# Nanobody mutations against an Alteromonas helix-turn-helix regulator

The surface covered by the binder was mostly helical, with adjoining loops, and mixed nonpolar side chains with histidines and charged residues. It belonged to a helix-turn-helix transcriptional regulator from Alteromonas, and the sequence used may represent just one domain of that protein.

Target sequence: MQSLSHPPHPGQYFQDKYLFKGKATLTELASAMSISTTLALEFSHGLLDVDYPKAVALGRYTKTSPTFWLALQREYDEHIADFIKQVESFRPEEVVQLHNVA

Starting nanobody (VHH): QVQLVESGGGLVQAGDSLRLSCAASGRALGQGIMGWFRQALGKEREFVAVITYRIGKTYYTDSVKGRFTISRDNAKNTVYLQMNSLKPEDTAVYYCARLGPYDFRQLLGPNGYAYWGQGTQVTVSS

Modelled complex:
Amino acid sequence: MQSLSHPPHPGQYFQDKYLFKGKATLTELASAMSISTTLALEFSHGLLDVDYPKAVALGRYTKTSPTFWLALQREYDEHIADFIKQVESFRPEEVVQLHNVA
Amino acid sequence: QVQLVESGGGLVQAGDSLRLSCAASGRALGQGIMGWFRQALGKEREFVAVITYRIGKTYYTDSVKGRFTISRDNAKNTVYLQMNSLKPEDTAVYYCARLGPYDFRQLLGPNGYAYWGQGTQVTVSS
């Protein structure tokens, strides 16, 4: 829950729950979404966002609702927006070590 | 395959303007959180500006606020950095970068960015 500190991108969710679990392959995902395997790989890395057509395709393939995938995308987007809004509200001296530095 | 390519750097005088461009080779790469970083000789790469894709939010390091503007043209899959009122201390190699998906709270530092361009040199003479 809080250990991840933010919701995953829908593509990362798919990677974790389907690809890494052996429930899907990149070739199958590409076919299901009618995209190239390059774009399917990019999706699984969180580089391709989910819009309505992609949510329908993912839902059909995974036997889930399209709304589920759209909600994952919305939650990811909202957390980014909230973070930037918080950073914008800090004074310069208060923006201290917000990035992960070892 | 998937690349970010910066252009628009050069040698200018203090007070001049430059516009840097960052072209993403794939639509997916250009549809995310994009940032500009810079690295002066002998220094670490530092954050300059960031723009989000879906919400259009921007954020700038203090030393460039009011002088630099980050923007994007989705039709061209390109992000820009308009640099006005340039100072000698702005001299650096400027890098375009695309945030990785794993922890957006790292968007203000280089460690959160998964894809990088090769850089373009900006030199501002006094």

All structures and outcomes here came from computational prediction and assessment of the interface, not from measurement. A script chose the mutations and applied each round's changes to the running best. Residues are numbered sequentially along each chain, not by an antibody scheme, and CDR1, CDR2 and CDR3 are the nanobody's binding loops. The starting design had no reliable predicted pose on the target.

## Round 1: Y115W

The complex between the target and the Y115W variant was predicted to be about as tight as with the running best. The mutation enlarged an aromatic ring in CDR3, but neither version docked reliably, so their contacts could not be compared. Tyr115 stayed.

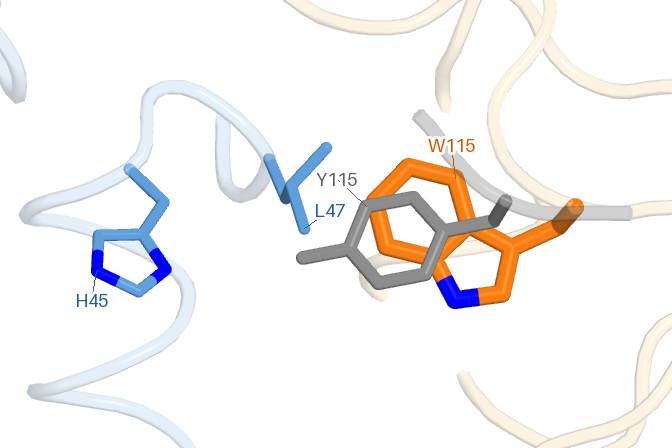
Y115W beside target His45 and Leu47, with the old side chain in gray, the new one in orange and target residues in blue. Only one of the repeated predictions is pictured each time, with dashes for its possible hydrogen bonds; the discussion ignores those that don't recur across predictions.

## Round 2: P101S and R105G

Carrying P101S and R105G, the binder was predicted to bind worse than the running best. CDR3 lost both a rigid proline and a long, positively charged side chain. The pose remained uncertain, and this round could not separate the two effects. Neither mutation was kept.

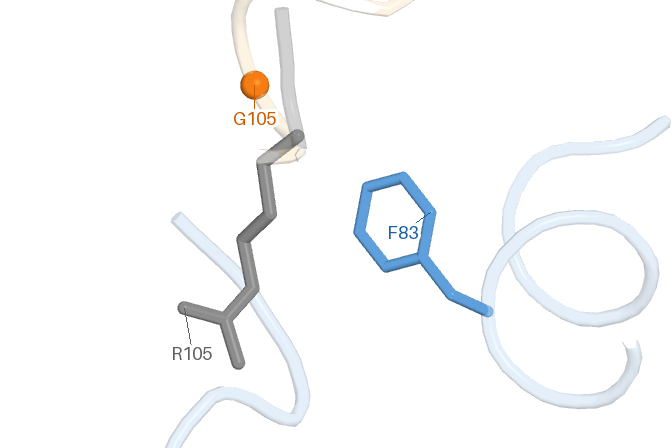
R105G near target Phe83, with the old binder laid onto the new pose.

## Round 3: R105G

Against the running best, the variant with R105G alone was predicted to bind more weakly. Losing Arg105 was therefore costly even with Pro101 in place. Glycine may have loosened CDR3 or removed a useful side chain, but there was no dependable pose to tell which. Arg105 stayed.

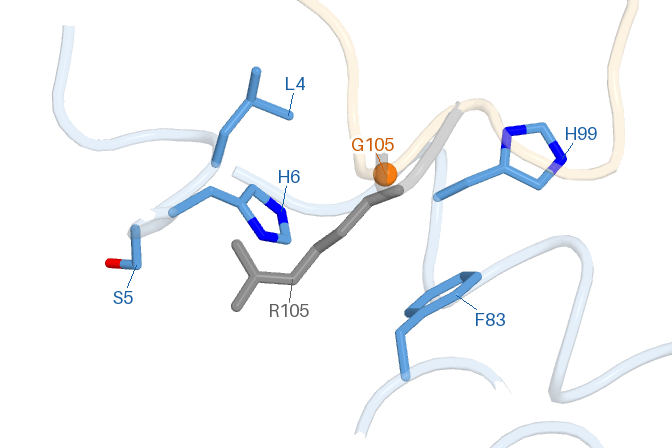
R105G with target Leu4, Ser5, His6, Phe83 and His99.

## Round 4: Q106S

In the Q106S variant, the predicted interaction with the target was roughly preserved. Shortening this polar CDR3 side chain made little difference to a binder whose placement was still unresolved. Gln106 was retained.

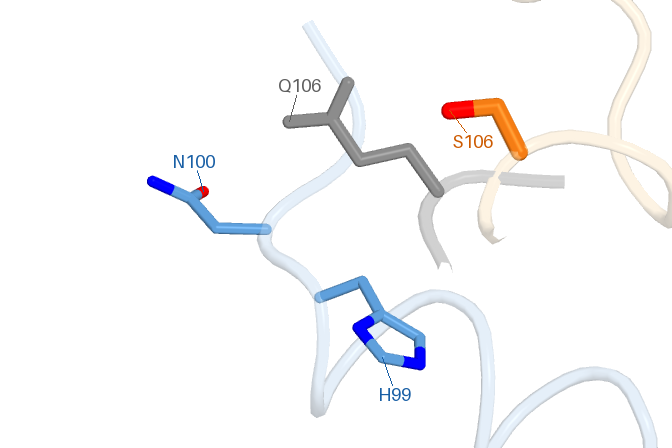
Q106S beside target His99 and Asn100.

## Round 5: Y102L

The Y102L complex was modelled as about as tight as that of the running best. Leucine removed an aromatic ring and a hydroxyl from CDR3 while keeping a nonpolar side chain. Neither residue had contacts that could be trusted, and Tyr102 stayed.

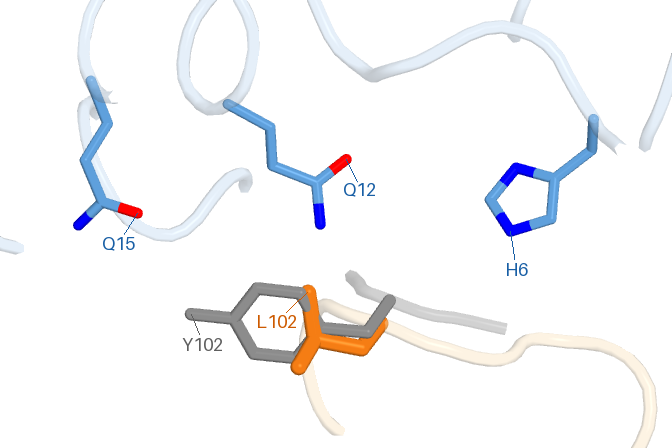
Y102L with target His6, Gln12 and Gln15.

## Round 6: F104D

With F104D, the binder was expected to bind worse than the running best. A large hydrophobic ring in CDR3 became a small carboxylate, which is costly to bury. That might explain the loss, though without a settled pose it remained a guess. Phe104 was retained.

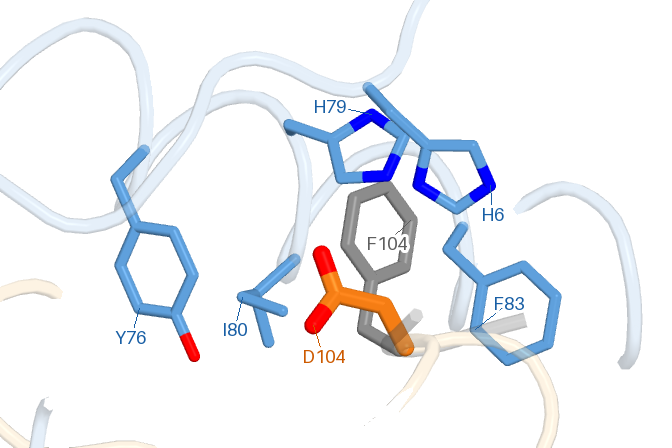
F104D with target His6, Tyr76, His79, Ile80 and Phe83.

## Round 7: L108S

Set against the running best, the L108S variant came out weaker in predicted binding. Serine removed most of the nonpolar bulk at this CDR3 position. Docking was again too uncertain to identify a lost contact, and Leu108 stayed.

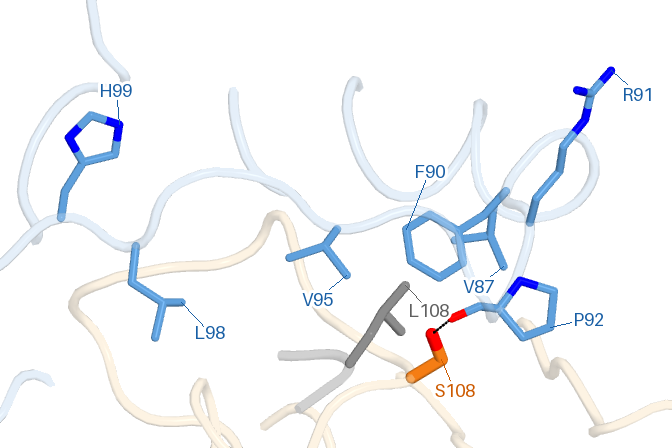
L108S with nearby target residues, including Val87, Val95, Leu98 and His99.

## Round 8: I33V

In the I33V variant, the predicted interaction with the target was strengthened. A credible pose appeared for the first time, with Val33 of CDR1 resting against target Ile80. Valine is one methyl group shorter than isoleucine and may have fitted this nonpolar spot more easily, although the old residue had no reliable contacts for comparison. I33V was carried forward.

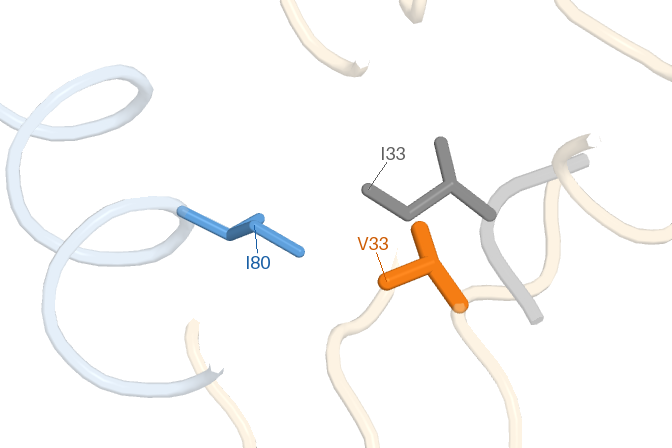
I33V beside target Ile80.

## Round 9: K57R and F104W

The variant with K57R and F104W was predicted to form a tighter complex than the running best. In CDR2, Lys57 had lain against target Ile84 and Lys85 and formed a salt bridge with Glu88. Arg57 gave up that bridge but added packing and a backbone hydrogen bond at target Ala81, despite sitting near the like charge of Lys85. In CDR3, Trp104 met the same target residues as Phe104 had: His6, His79, Ile80 and Phe83. Its larger ring may have filled that patch more fully.

Elsewhere, binder Arg98 traded its contacts with target Leu47 for a salt bridge to Asp49, and binder Thr52 and Leu99 reached target Ala81 and Ile80, respectively. Neither mutation could be credited alone, and both were carried forward.

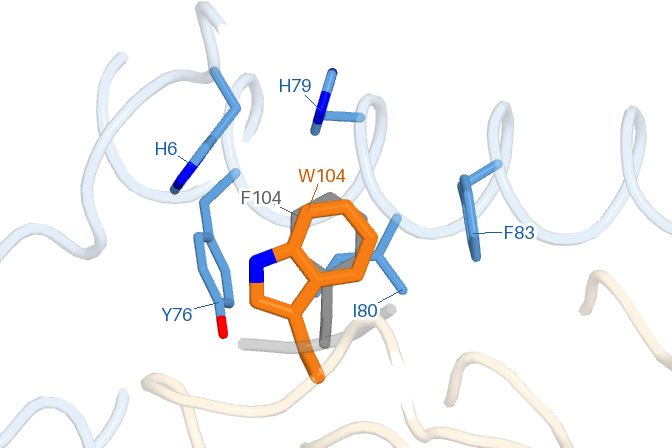
F104W with target His6, Tyr76, His79, Ile80 and Phe83.

## Round 10: I55T

Carrying I55T, the binder was predicted to bind worse than the running best. Ile55 in CDR2 had packed against target Asp77, Glu78 and Ala81, whereas threonine reached only Ala81. Binder Thr52 and Leu99 also lost their new contacts. Even acidic residues offer carbon atoms to pack against, and the shorter, more polar threonine probably covered them less well. Ile55 stayed.

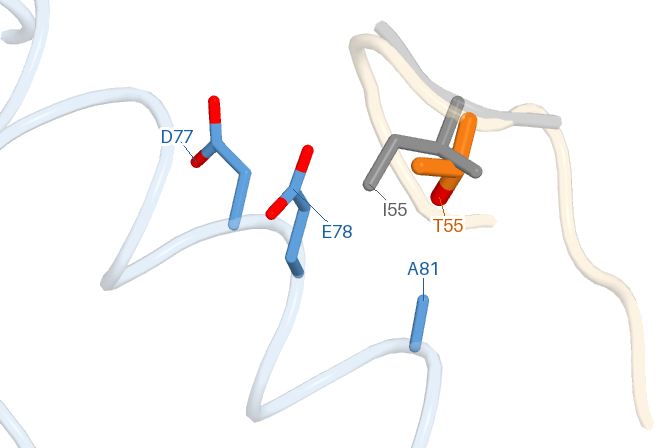
I55T beside target Asp77, Glu78 and Ala81.

## Round 11: L108M

Compared with the running best, the L108M variant was computed to bind more weakly. Leu108 had touched target Leu98 and His99, with its backbone hydrogen-bonded to His99. Methionine kept the His99 packing and reached Val87, but lost Leu98 and the hydrogen bond, although binder Trp104 gained one to target His6. Since serine had also fared worse, leucine's branched nonpolar shape may have mattered. Leu108 was retained.

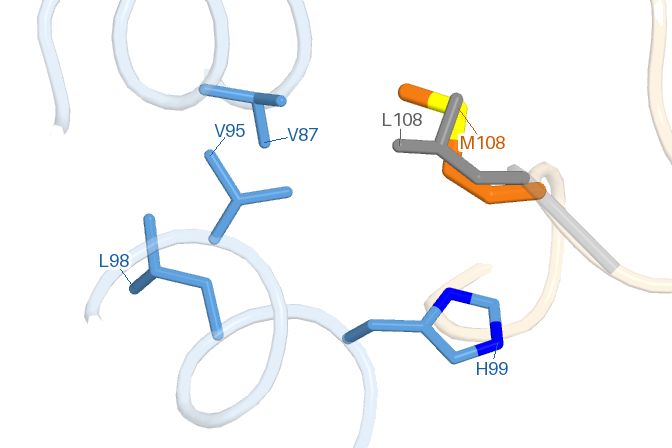
L108M with target Val87, Val95, Leu98 and His99.

## Round 12: G109W

In the G109W variant, the modelled interaction with the target was strengthened. Gly109 in CDR3 had only grazed target His99. Tryptophan spread across Val95, Leu98 and His99 and hydrogen-bonded to the histidine. A broad ring with a polar NH plausibly suited this largely nonpolar patch near the target's C-terminus. Binder Arg98 also recovered its contacts with target Leu47. G109W was carried forward.

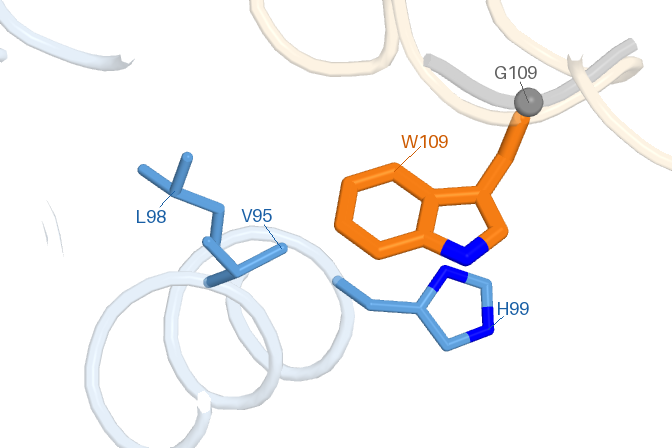
G109W against target Val95, Leu98 and His99.

## Round 13: G26Y

The complex between the target and the G26Y variant was predicted to be tighter than with the running best. Gly26 in CDR1 had made no consistent contact. Tyrosine lay against target Leu39, Leu48 and Lys54 and hydrogen-bonded to the lysine, while binder Ala28 came to rest on target Asp49. A ring with a polar tip probably suited this mixture of leucines and charge, extending the interface. G26Y was carried forward.

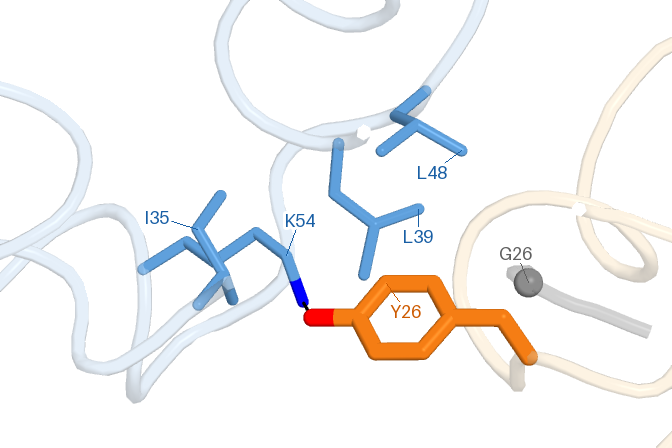
G26Y with target Ile35, Leu39, Leu48 and Lys54.

## Round 14: P101Q

With P101Q, the binder was expected to bind worse than the running best. Pro101 in CDR3 had nestled against target Gln12, Gly46 and Tyr76. Glutamine kept Gly46 and gained packing and a backbone hydrogen bond at His45, but left Gln12 and Tyr76. Binder Ala28 and Leu99 lost contacts too. The hydrogen bond apparently could not make up for proline's compact fit or its restraint of the loop. Pro101 stayed.

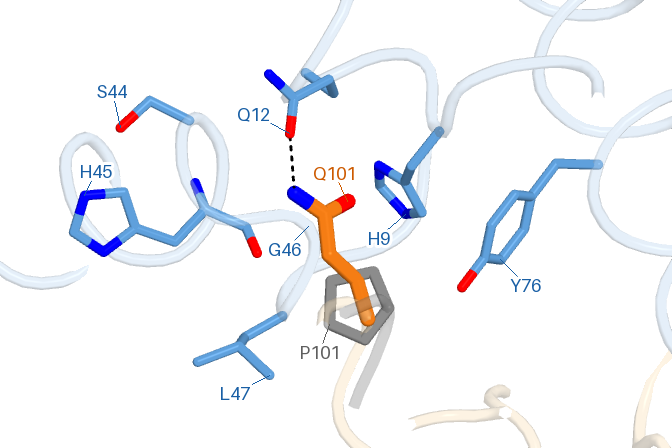
P101Q with nearby target residues, including Gln12, His45, Gly46 and Tyr76.

## Round 15: R54G

Against the running best, the R54G variant was predicted to bind far more weakly. Binder Arg54 in CDR2 had formed salt bridges with target Asp49 and Asp77 and packed against Asp49 and Gln73. Glycine kept none of this, and binder Tyr26 also lost its hold on target Lys54. The arginine likely anchored the binder by spanning the aspartates, and it was retained.

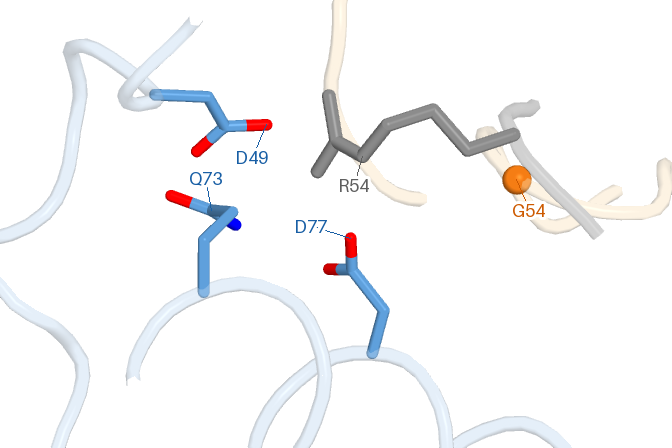
R54G with target Asp49, Gln73 and Asp77.

## Round 16: I55R

In the I55R variant, the predicted interaction with the target was greatly weakened. A positive charge might seem a good match for target Asp77 and Glu78, but arginine formed no salt bridge and, like threonine, touched only Ala81. Binder Tyr26 also came away from target Leu39 and Leu48. Both substitutions suggested that this position needed isoleucine's close nonpolar fit, and Ile55 stayed.

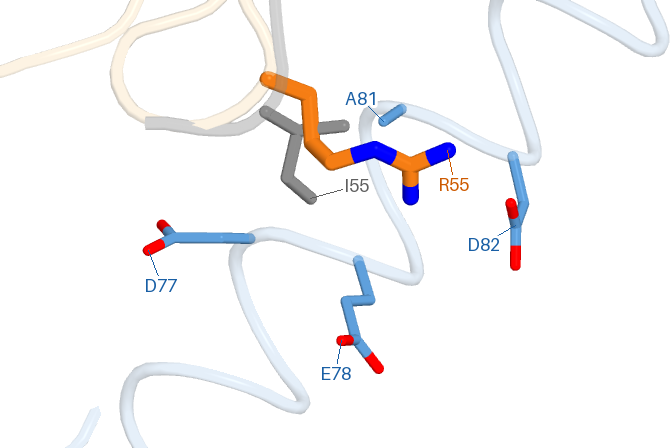
I55R with target Asp77, Glu78, Ala81 and Asp82.

## Round 17: T58K

The T58K complex was modelled as far less tight than that of the running best. Threonine and lysine at this CDR2 position both merely brushed target Ile84 and Glu88, so the local contacts did not explain the loss. Farther away, binder Tyr26 left target Lys54 for a hydrogen bond with Glu42, and binder Ala28 lost target Asp49, hinting at an indirect shift. Thr58 was retained.

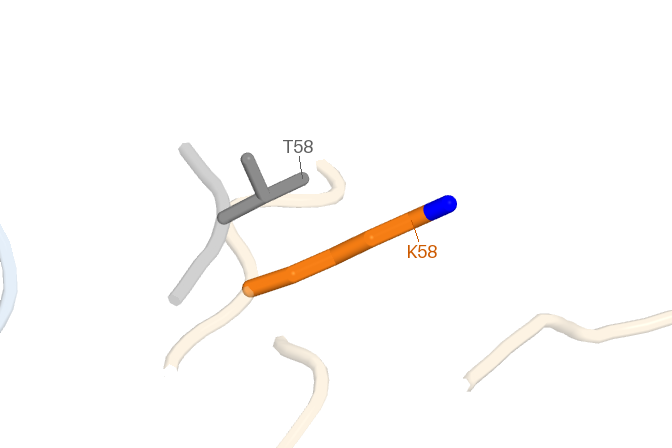
T58K, with no target residue close enough to be drawn.

## Round 18: W109L

Carrying W109L, the binder was predicted to bind far worse than the running best. Leucine still touched target His99 but lost tryptophan's hydrogen bond and its reach to Val95 and Leu98. In CDR2, binder Arg54 also lost its salt bridge to target Asp49. Like glycine, leucine seemed too small to span this patch, and it had no side-chain hydrogen-bond donor. Trp109 stayed.

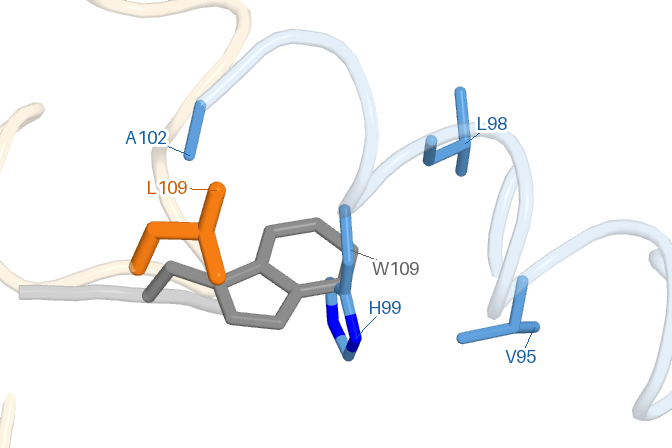
W109L with target Val95, Leu98, His99 and Ala102.

## Round 19: V33D

Relative to the running best, the V33D variant was computed to bind far more weakly. Val33 had rested on target Ile80, and with aspartate the binder no longer had a reliable pose. Burying a charge against that nonpolar residue was probably too costly. Together with the isoleucine result, this suggested a need for a small hydrophobic side chain. Val33 was retained.

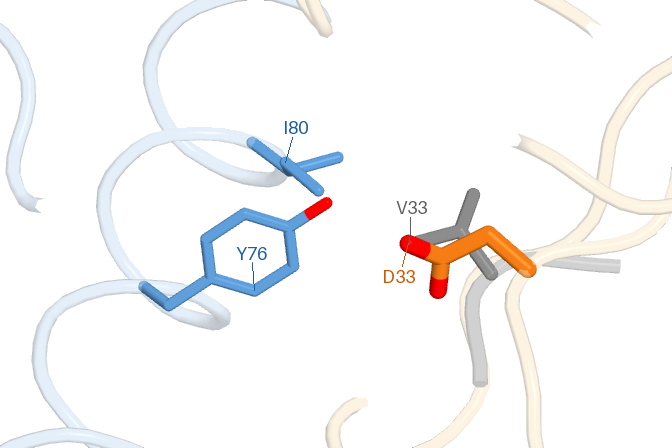
V33D beside target Tyr76 and Ile80.

## The best design and the target's preferences

The overall best design emerged from round 13 and carried G26Y, I33V, K57R, F104W and G109W. It was predicted to bind far better than the start, with moderate confidence in the modelled interface.

Final sequence: QVQLVESGGGLVQAGDSLRLSCAASYRALGQGVMGWFRQALGKEREFVAVITYRIGRTYYTDSVKGRFTISRDNAKNTVYLQMNSLKPEDTAVYYCARLGPYDWRQLLWPNGYAYWGQGTQVTVSS

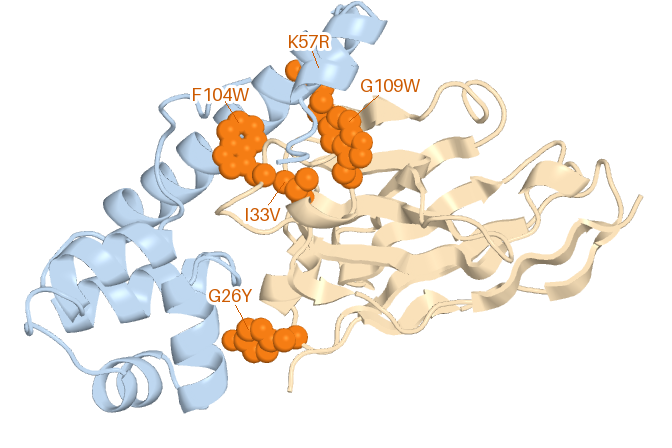
The whole final complex, with the target in pale blue, the binder in pale orange and side chains that differ from the start as orange spheres.

The predictions favored nonpolar coverage of the target helix bearing Ile80, Ala81 and Phe83: a small valine at binder position 33, isoleucine at 55 and a large aromatic at 104. Trp104 and Arg57 were supported only as a pair. The preferred partner for target Asp49 and Asp77 was the long, positive side chain of binder Arg54, with binder Arg98 also pairing with Asp49. At the edges, the models favored aromatics that could both pack and hydrogen-bond, namely binder Tyr26 at target Leu39, Leu48 and Lys54, and binder Trp109 at target Val95, Leu98 and His99.

The predictions also favored keeping binder Thr58, Pro101, Arg105 and Leu108. Changes to avoid were aspartate at binder positions 33 and 104, threonine or arginine at 55, glycine at 54 or 105, and a smaller side chain at 109. The neutral swaps at 102, 106 and 115 were tested only before a pose emerged, so their tolerance in the final interface remained unknown. Overall, the models favored close packing with well-placed polar partners over a charge or hydrogen-bonding group added at the expense of fit.